# Minibinder variants against an F-BAR domain-containing protein

The target is an F-BAR domain-containing protein from Euteleostomi.

Target sequence: MPEQQLLKPTEWSYCDYFWADKKDPQGNGTVAGFELLLQKQLKGKQMQKETSAFVRERIKIEDEYAKNLAKLSQNSLAAQEEGSLGEAWAQVKKSLADEAEVHLKFSAKLHSEVEKPLMNFRENFKKDMKKCDHHIADLRKQLASRHASVEKARKALTERQRDMEMKTQQLEIKLSNKTEEDIKRARRKSTQAGDDLMRCVDLYNQAQEERAGNSRRVIWMAQLGNPKYSQAKKTDLQPRPCLQD

Starting binder sequence: GDGDDDDSEDDEDKELFEETNEFYKKFMQSIIDFFKQWLEDNKGKGSGALVRWFKNMIKVFQAMKDEGLFS

Predicted complex (target, then binder):
Amino acid sequence: MPEQQLLKPTEWSYCDYFWADKKDPQGNGTVAGFELLLQKQLKGKQMQKETSAFVRERIKIEDEYAKNLAKLSQNSLAAQEEGSLGEAWAQVKKSLADEAEVHLKFSAKLHSEVEKPLMNFRENFKKDMKKCDHHIADLRKQLASRHASVEKARKALTERQRDMEMKTQQLEIKLSNKTEEDIKRARRKSTQAGDDLMRCVDLYNQAQEERAGNSRRVIWMAQLGNPKYSQAKKTDLQPRPCLQD
Amino acid sequence: GDGDDDDSEDDEDKELFEETNEFYKKFMQSIIDFFKQWLEDNKGKGSGALVRWFKNMIKVFQAMKDEGLFS
Repeated sequence: MPEQQLLKPTEWSYCDYFWADKKDPQGNGTVAGFELLLQKQLKGKQMQKETSAFVRERIKIEDEYAKNLAKLSQNSLAAQEEGSLGEAWAQVKKSLADEAEVHLKFSAKLHSEVEKPLMNFRENFKKDMKKCDHHIADLRKQLASRHASVEKARKALTERQRDMEMKTQQLEIKLSNKTEEDIKRARRKSTQAGDDLMRCVDLYNQAQEERAGNSRRVIWMAQLGNPKYSQAKKTDLQPRPCLQD
Repeated sequence: GDGDDDDSEDDEDKELFEETNEFYKKFMQSIIDFFKQWLEDNKGKGSGALVRWFKNMIKVFQAMKDEGLFS
């Protein structure tokens, strides 16, 4: 009895949440689950760039501090002073120059061991990142197209359901007339509406399956670094069945 | 069609993203190892604030490694 665990018609599957515009529990704006996954991937790339810029700013601060200390160490104070006072001021100036050199060396080490390797990684990896970004953009475009197809099929399904209900109601009315030809005509219309509805169910399920396929490809990309999604099963990504039989 | 589960194009896409993400994580680890080596080489020196800065930068790069490139 595996189908007894199917979602109720009013319940949403994981695929429905990817395309649903929903509010979170705090009532804030909503973003589809697929868009959240893509936004997180883009934020990861941006974080690497911002970390490099942060280190660069620390390097600039250390460089400027070193420059200012070196400038102060060249002050002319007590340059003509003799004895112990002149000697003490000379040592103060030398200690400033020594301190400036420490900060300059630290800045240089941050540049050579952190900033420059981060920049080189970004440059050397740029070609592969561009290829990956292109694939993500293509998948996003395909999913948007598949989403539009599902929504079109959903609207058609709703219209066919209302049409079948109307023609069934008209058949009930015609039965009171008792004319054989009127009853035959109403029955043919009701049967055709039912057949049209079943055809729309099939098209809707087919569109849902195609959207689920694209969603699985995006989730494979997300699973590379996100343990939450690396454990998702194929059944978690199956479309909700609309009708059985 | 595009819904076929065993398409060889899908396997090539998986390999590209997996290799890219694995290389990224290895690179993050190499930066972490530099910071750890710096801390070991400077153990016992007097700048507590600088030691804390390096320890916190290790946390940043470890988080970036754990998140991966595409997550």

All structures and binding effects described here are computed predictions, not measurements.

## 1. Phe34Tyr

With the starting binder as the template, Phe34Tyr in helix 1 leaves predicted binding unchanged. Either ring lies against target Glu113 and Val114, so the site seems to accept a hydroxyl without rewarding it. The mutation is not kept.

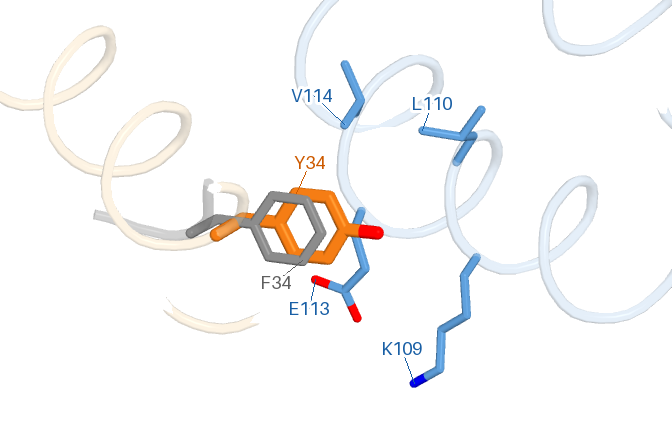
Phe34Tyr near target Lys109, Leu110, Glu113 and Val114, with the old side chain gray, the new one orange and target residues blue. Dashes in these pictures mark polar contacts in a single prediction; only those that persist from model to model count as bonds in the text.

## 2. Tyr24Leu and Val60Ser

Pairing Tyr24Leu in helix 1 with Val60Ser in helix 2 reduces predicted binding. In the template, Tyr24 rests on target Phe121, while Val60 only grazes target Thr51. The variant cannot be placed reliably on the target, so its contacts offer no explanation and neither mutation can be singled out. Both are dropped.

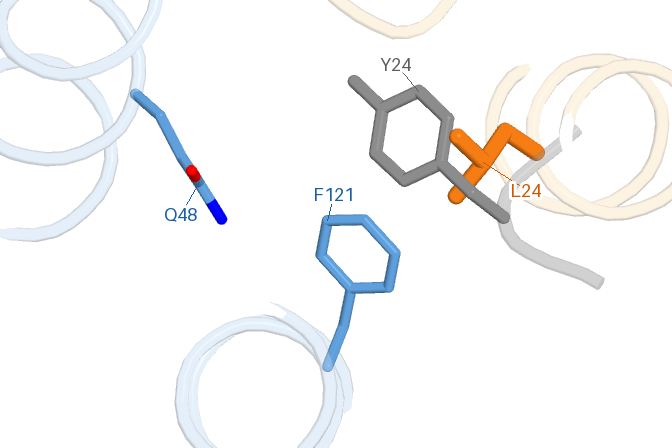
Tyr24Leu beside target Gln48 and Phe121.

## 3. Phe35Trp and Met57Arg

This variant combines Phe35Trp in helix 1 with Met57Arg in helix 2, and predicted binding is sharply reduced. The original residues meet nonpolar groups: Phe35 sits against target Val114, and Met57 brushes target Val55. A larger ring or a new charge may fit poorly there, though no dependable model of the complex emerges to show it. The template stays.

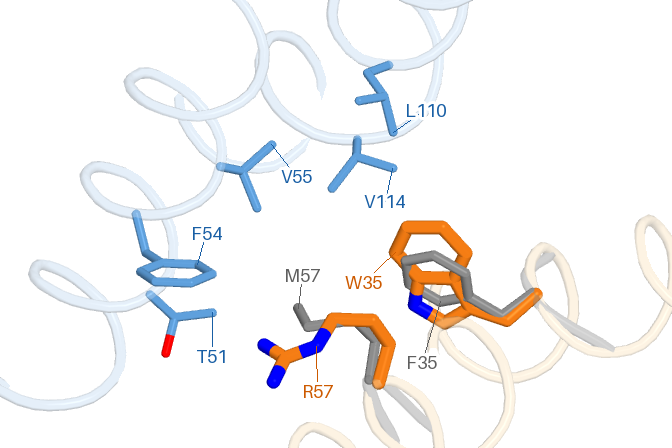
Phe35Trp and Met57Arg overlaid on the template's pose, with target Thr51, Phe54, Val55, Leu110 and Val114.

## 4. Asp10Val and Ile31Trp

Asp10Val and Ile31Trp, both in helix 1, reduce predicted binding and are discarded. The template's Asp10 forms a salt bridge with target Arg217, and its Ile31 contacts target Leu118. Valine cannot make that charge pair, and tryptophan may crowd a spot that fits isoleucine. Both reasons are inferences, as the variant's binding geometry is uncertain.

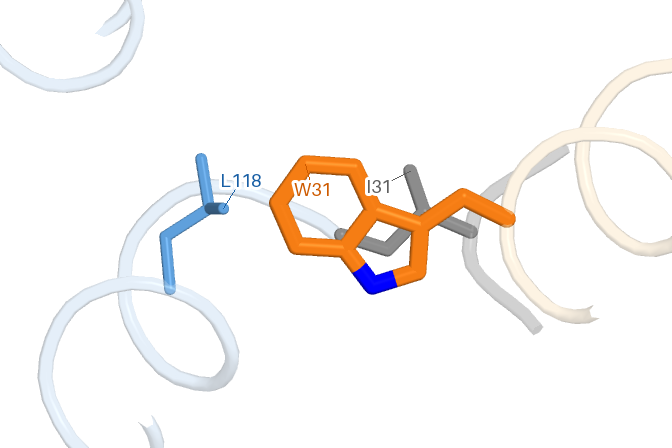
Ile31Trp overlaid on the template's pose, next to target Leu118.

## 5. Lys14Tyr and Leu50Ile

With Lys14Tyr in helix 1 and Leu50Ile in helix 2, predicted binding is about the same. Tyrosine leans on target Trp220 as lysine does, suggesting that this contact needs no positive charge. Isoleucine gives up leucine's faint contact with target Arg58. Neither mutation is carried forward.

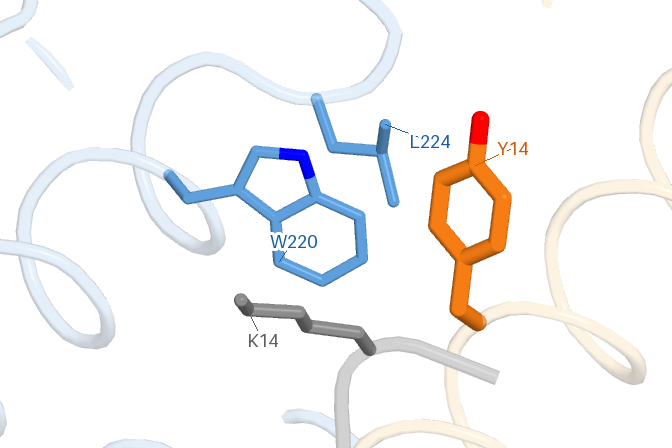
Lys14Tyr with target Trp220 and Leu224.

## 6. Glu18Phe and Leu50Gln

Glu18Phe in helix 1 and Leu50Gln in helix 2 leave predicted binding unchanged, although the binder shifts on the target. Glu18 lies against target Leu224, whereas the more hydrophobic phenylalanine merely skims that residue and neighboring Gly225. Binder position 50 trades a marginal contact with target Arg58 for one with His103. Neither new side chain appears well seated, and the template is retained.

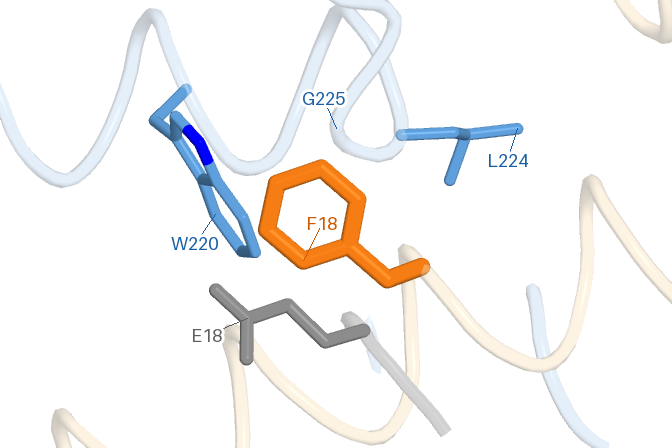
Glu18Phe near target Trp220, Leu224 and Gly225.

## 7. Asp10Gln and Phe61Gln

Introducing Asp10Gln in helix 1 and Phe61Gln in helix 2 reduces predicted binding, so both are set aside. The first removes the charge that pairs with target Arg217. The second puts a polar amide where a ring spans target Thr51 and Leu118. Either loss could matter, and the variant yields no trustworthy arrangement to inspect.

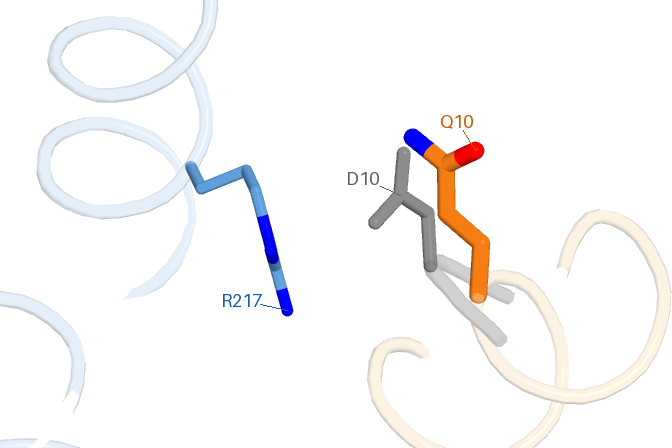
Asp10Gln overlaid on the template's pose, beside target Arg217.

## 8. Phe70Leu

Phe70Leu, in the binder's C-terminal loop, makes no real difference to predicted binding. Phenylalanine contacts target Gln41 and Leu224. Leucine keeps both, reaches target Gln223 and Asn226, and forms a backbone-to-backbone hydrogen bond with Leu224. The added contacts bring no clear advantage, so the template keeps Phe70.

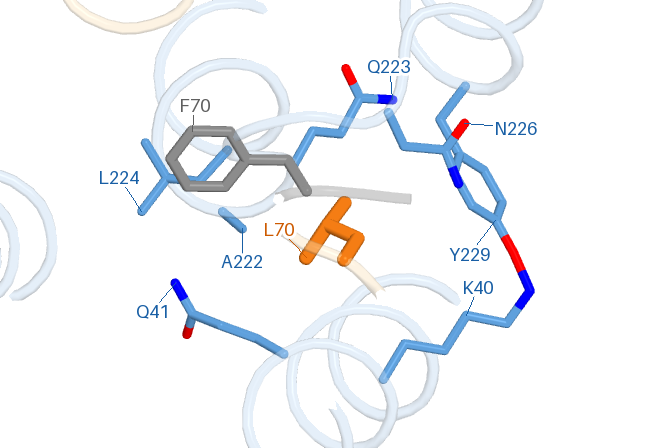
Phe70Leu with the template overlaid on the new pose, among target residues including Gln41, Gln223, Leu224 and Asn226.

## 9. Lys14Ile and Trp53Gln

After Lys14Ile in helix 1 and Trp53Gln in helix 2, predicted binding holds level. Isoleucine maintains the contact with target Trp220, and glutamine replaces tryptophan's light touch on target Phe54 and Arg58 with a hydrogen bond to Arg58. Elsewhere, binder Asp10 gains a hydrogen bond to target His135, while binder Phe27 loses target Leu118. Such gains and losses may cancel, and the template stands.

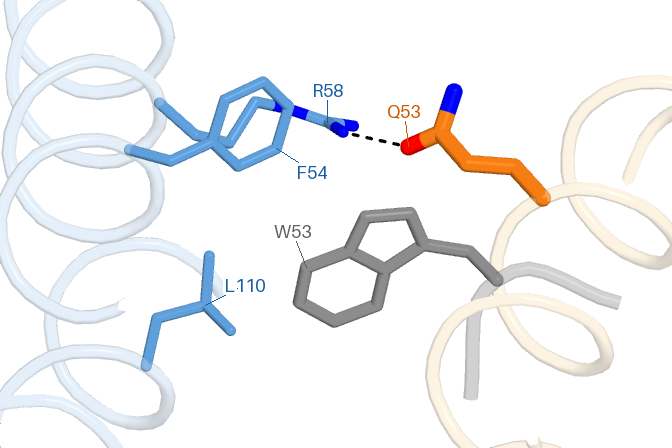
Trp53Gln with target Phe54, Arg58 and Leu110.

## 10. Trp38Asn and Glu67Val

Trp38Asn in helix 1 plus Glu67Val in helix 2 gives unchanged predicted binding and is not adopted. Tryptophan's packing against target Lys109 gives way to a slight contact with target Phe106. Valine just reaches target Asn226, where glutamate has no steady partner. The large ring at binder position 38 seems dispensable in this combination.

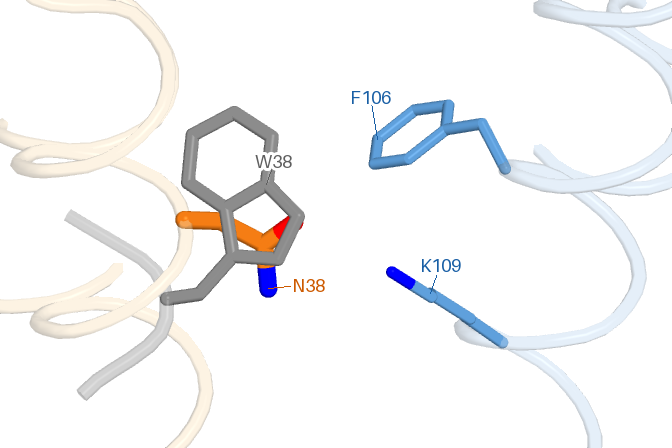
Trp38Asn beside target Phe106 and Lys109.

## 11. Tyr24Asn and Val60His

When Tyr24Asn accompanies Val60His, predicted binding is reduced, and the template stays. The complex is too uncertain to show what replaces the old contacts with target Phe121 and Thr51. As in variant 2, the binder loses an aromatic ring at 24 and becomes more polar at 60, so the two effects remain entangled.

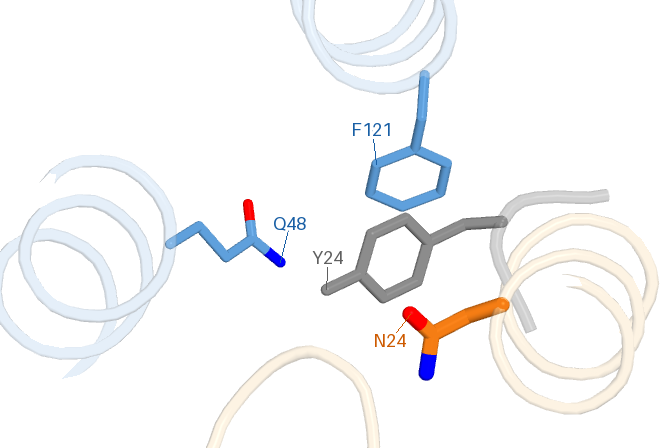
Tyr24Asn near target Gln48 and Phe121.

## 12. Asp5Ile and Tyr24Gly

The helix 1 mutations Asp5Ile and Tyr24Gly leave predicted binding essentially unchanged and are not kept. Binder position 5 has no lasting target contact either way, and Gly24 retains only a trace of the contact with target Phe121. Since the ring can go at little apparent cost, the Val60 mutations become likelier causes of the losses in variants 2 and 11, though neither is tested alone.

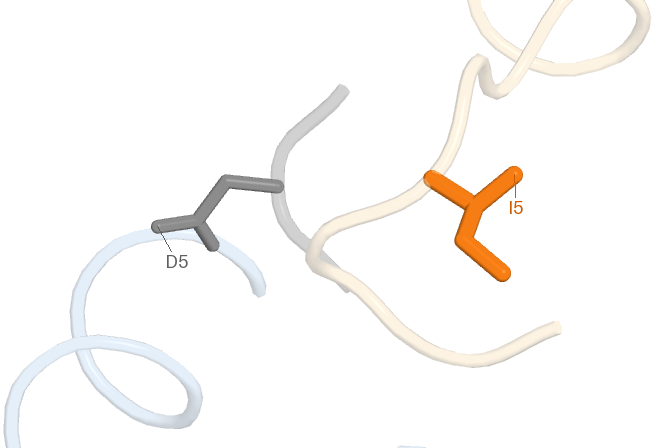
Asp5Ile with the template overlaid on the new pose and no target residue near enough to draw.

## 13. Ser71Phe

Ser71Phe, at the binder's C terminus, improves predicted binding. Serine loosely touches target Lys40, Gln41, Gly225 and Asn226, and phenylalanine only grazes Lys40 and Gly225. Binder Leu69 also loses its packing against target Phe125. The gain belongs to this single mutation, but the contacts do not explain it. This variant becomes the template.

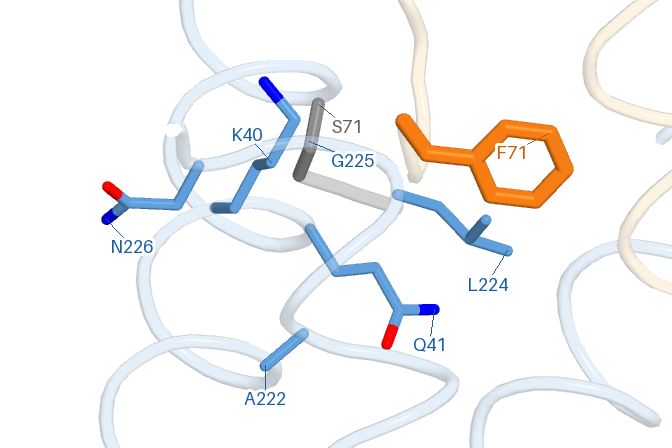
Ser71Phe among target residues including Lys40, Gln41, Gly225 and Asn226.

## 14. Phe27Trp

On the new template, Phe27Trp in helix 1 leaves predicted binding where it is. Phenylalanine covers target Pro117, Leu118 and Phe121, while tryptophan keeps only Pro117 and Phe121. Extra aromatic bulk seems to offer nothing on this hydrophobic patch, and the mutation is dropped.

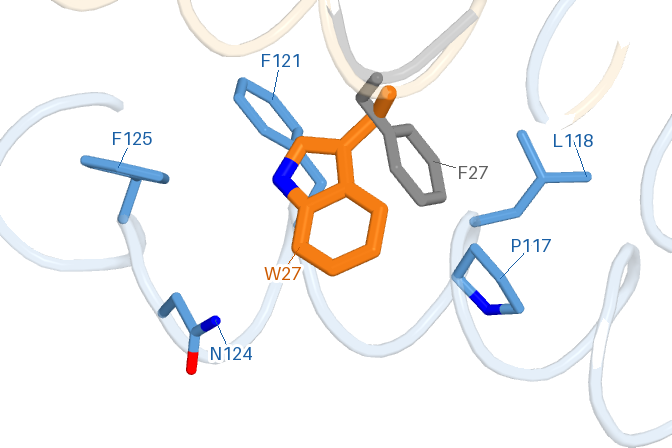
Phe27Trp with target Pro117, Leu118, Phe121, Asn124 and Phe125.

## 15. Asp13Ile and Phe27Leu

Together, Asp13Ile and Phe27Leu in helix 1 greatly improve predicted binding. Where Asp13 hydrogen-bonds to target His135, isoleucine nestles against target Cys132, His135 and Met221. The histidine still has polar partners, as binder Glu9 and Asp10 now hydrogen-bond to it. Leu27 holds on to target Pro117 and Phe121 but not Leu118.

A plausible reading is that a branched hydrocarbon suits the cysteine and methionine surface better than a carboxylate does, although no variant separates the two mutations. Both enter the template.

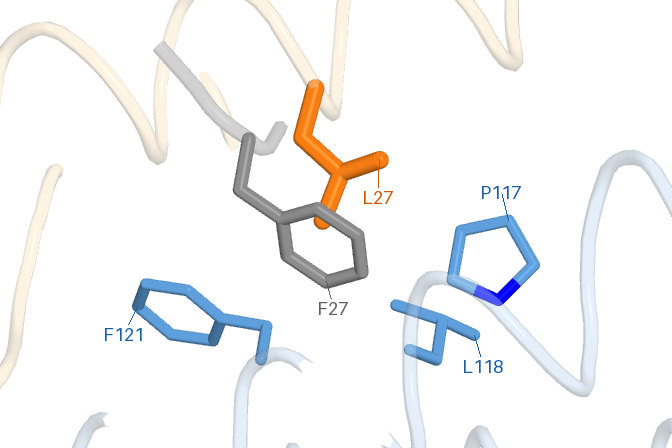
Phe27Leu beside target Pro117, Leu118 and Phe121.

## 16. Leu50His and Phe54Ile

Adding Leu50His and Phe54Ile in the binder's helix 2 improves predicted binding, and both are kept. Leu50 scarcely reaches target Arg58, whereas histidine settles against target His103 and Phe106, whose rings may suit its flat side chain. Ile54 preserves the contact with target Phe106. Binder Phe35, Trp38 and Lys45 also gain contacts with target Phe106, Lys105 and Val102, respectively. The region may fit more closely, but the credit belongs to the pair.

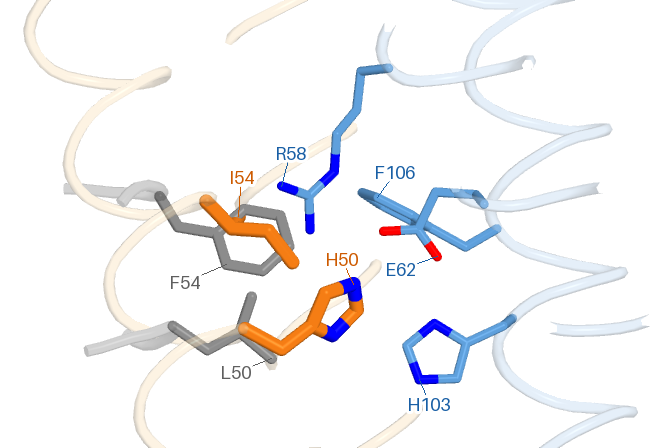
Leu50His and Phe54Ile with target Arg58, Glu62, His103 and Phe106.

## The overall best design and what the predictions favor

The best design carries Asp13Ile, Phe27Leu, Leu50His, Phe54Ile and Ser71Phe. Its predicted binding is greatly improved over the start, and its interface is modelled with confidence.

Final binder sequence: GDGDDDDSEDDEIKELFEETNEFYKKLMQSIIDFFKQWLEDNKGKGSGAHVRWIKNMIKVFQAMKDEGLFF

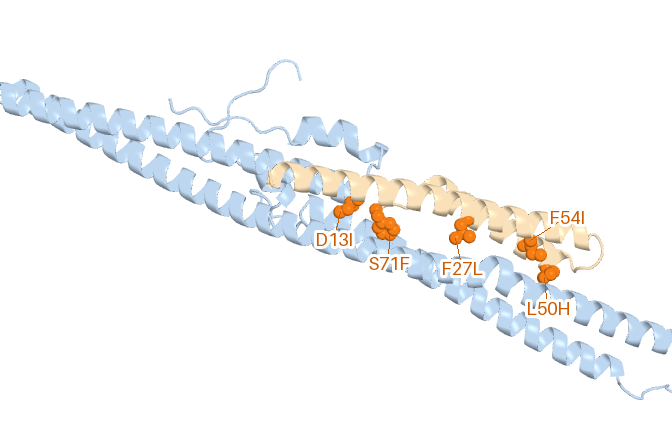
The whole final complex, with the target pale blue, the binder pale orange and side chains that differ from the start as orange spheres.

The predictions favor a long, mostly hydrophobic binder face. At one end, Ile13 and Phe17 cover the target surface around Cys132, Met221 and Leu224, while the binder's acidic Asp10 pairs with target Arg217 and His135. In the middle, binder Leu27, Ile31, Phe35 and Phe61 supply aliphatic chains and phenyl rings to the target stretch from Leu110 to Phe121. At the other end, binder His50 and Ile54 together suit target Phe106. Phenylalanine is also preferred to serine at binder position 71, for unclear reasons.

Binder positions 14, 34, 38 and 70 accept the alternatives tried without predicted benefit. The predictions disfavor variants that remove the acid at 10, put tryptophan at 31 or 35, or place polar or charged side chains at 57, 60 or 61, though each of these cautions rests on paired mutations.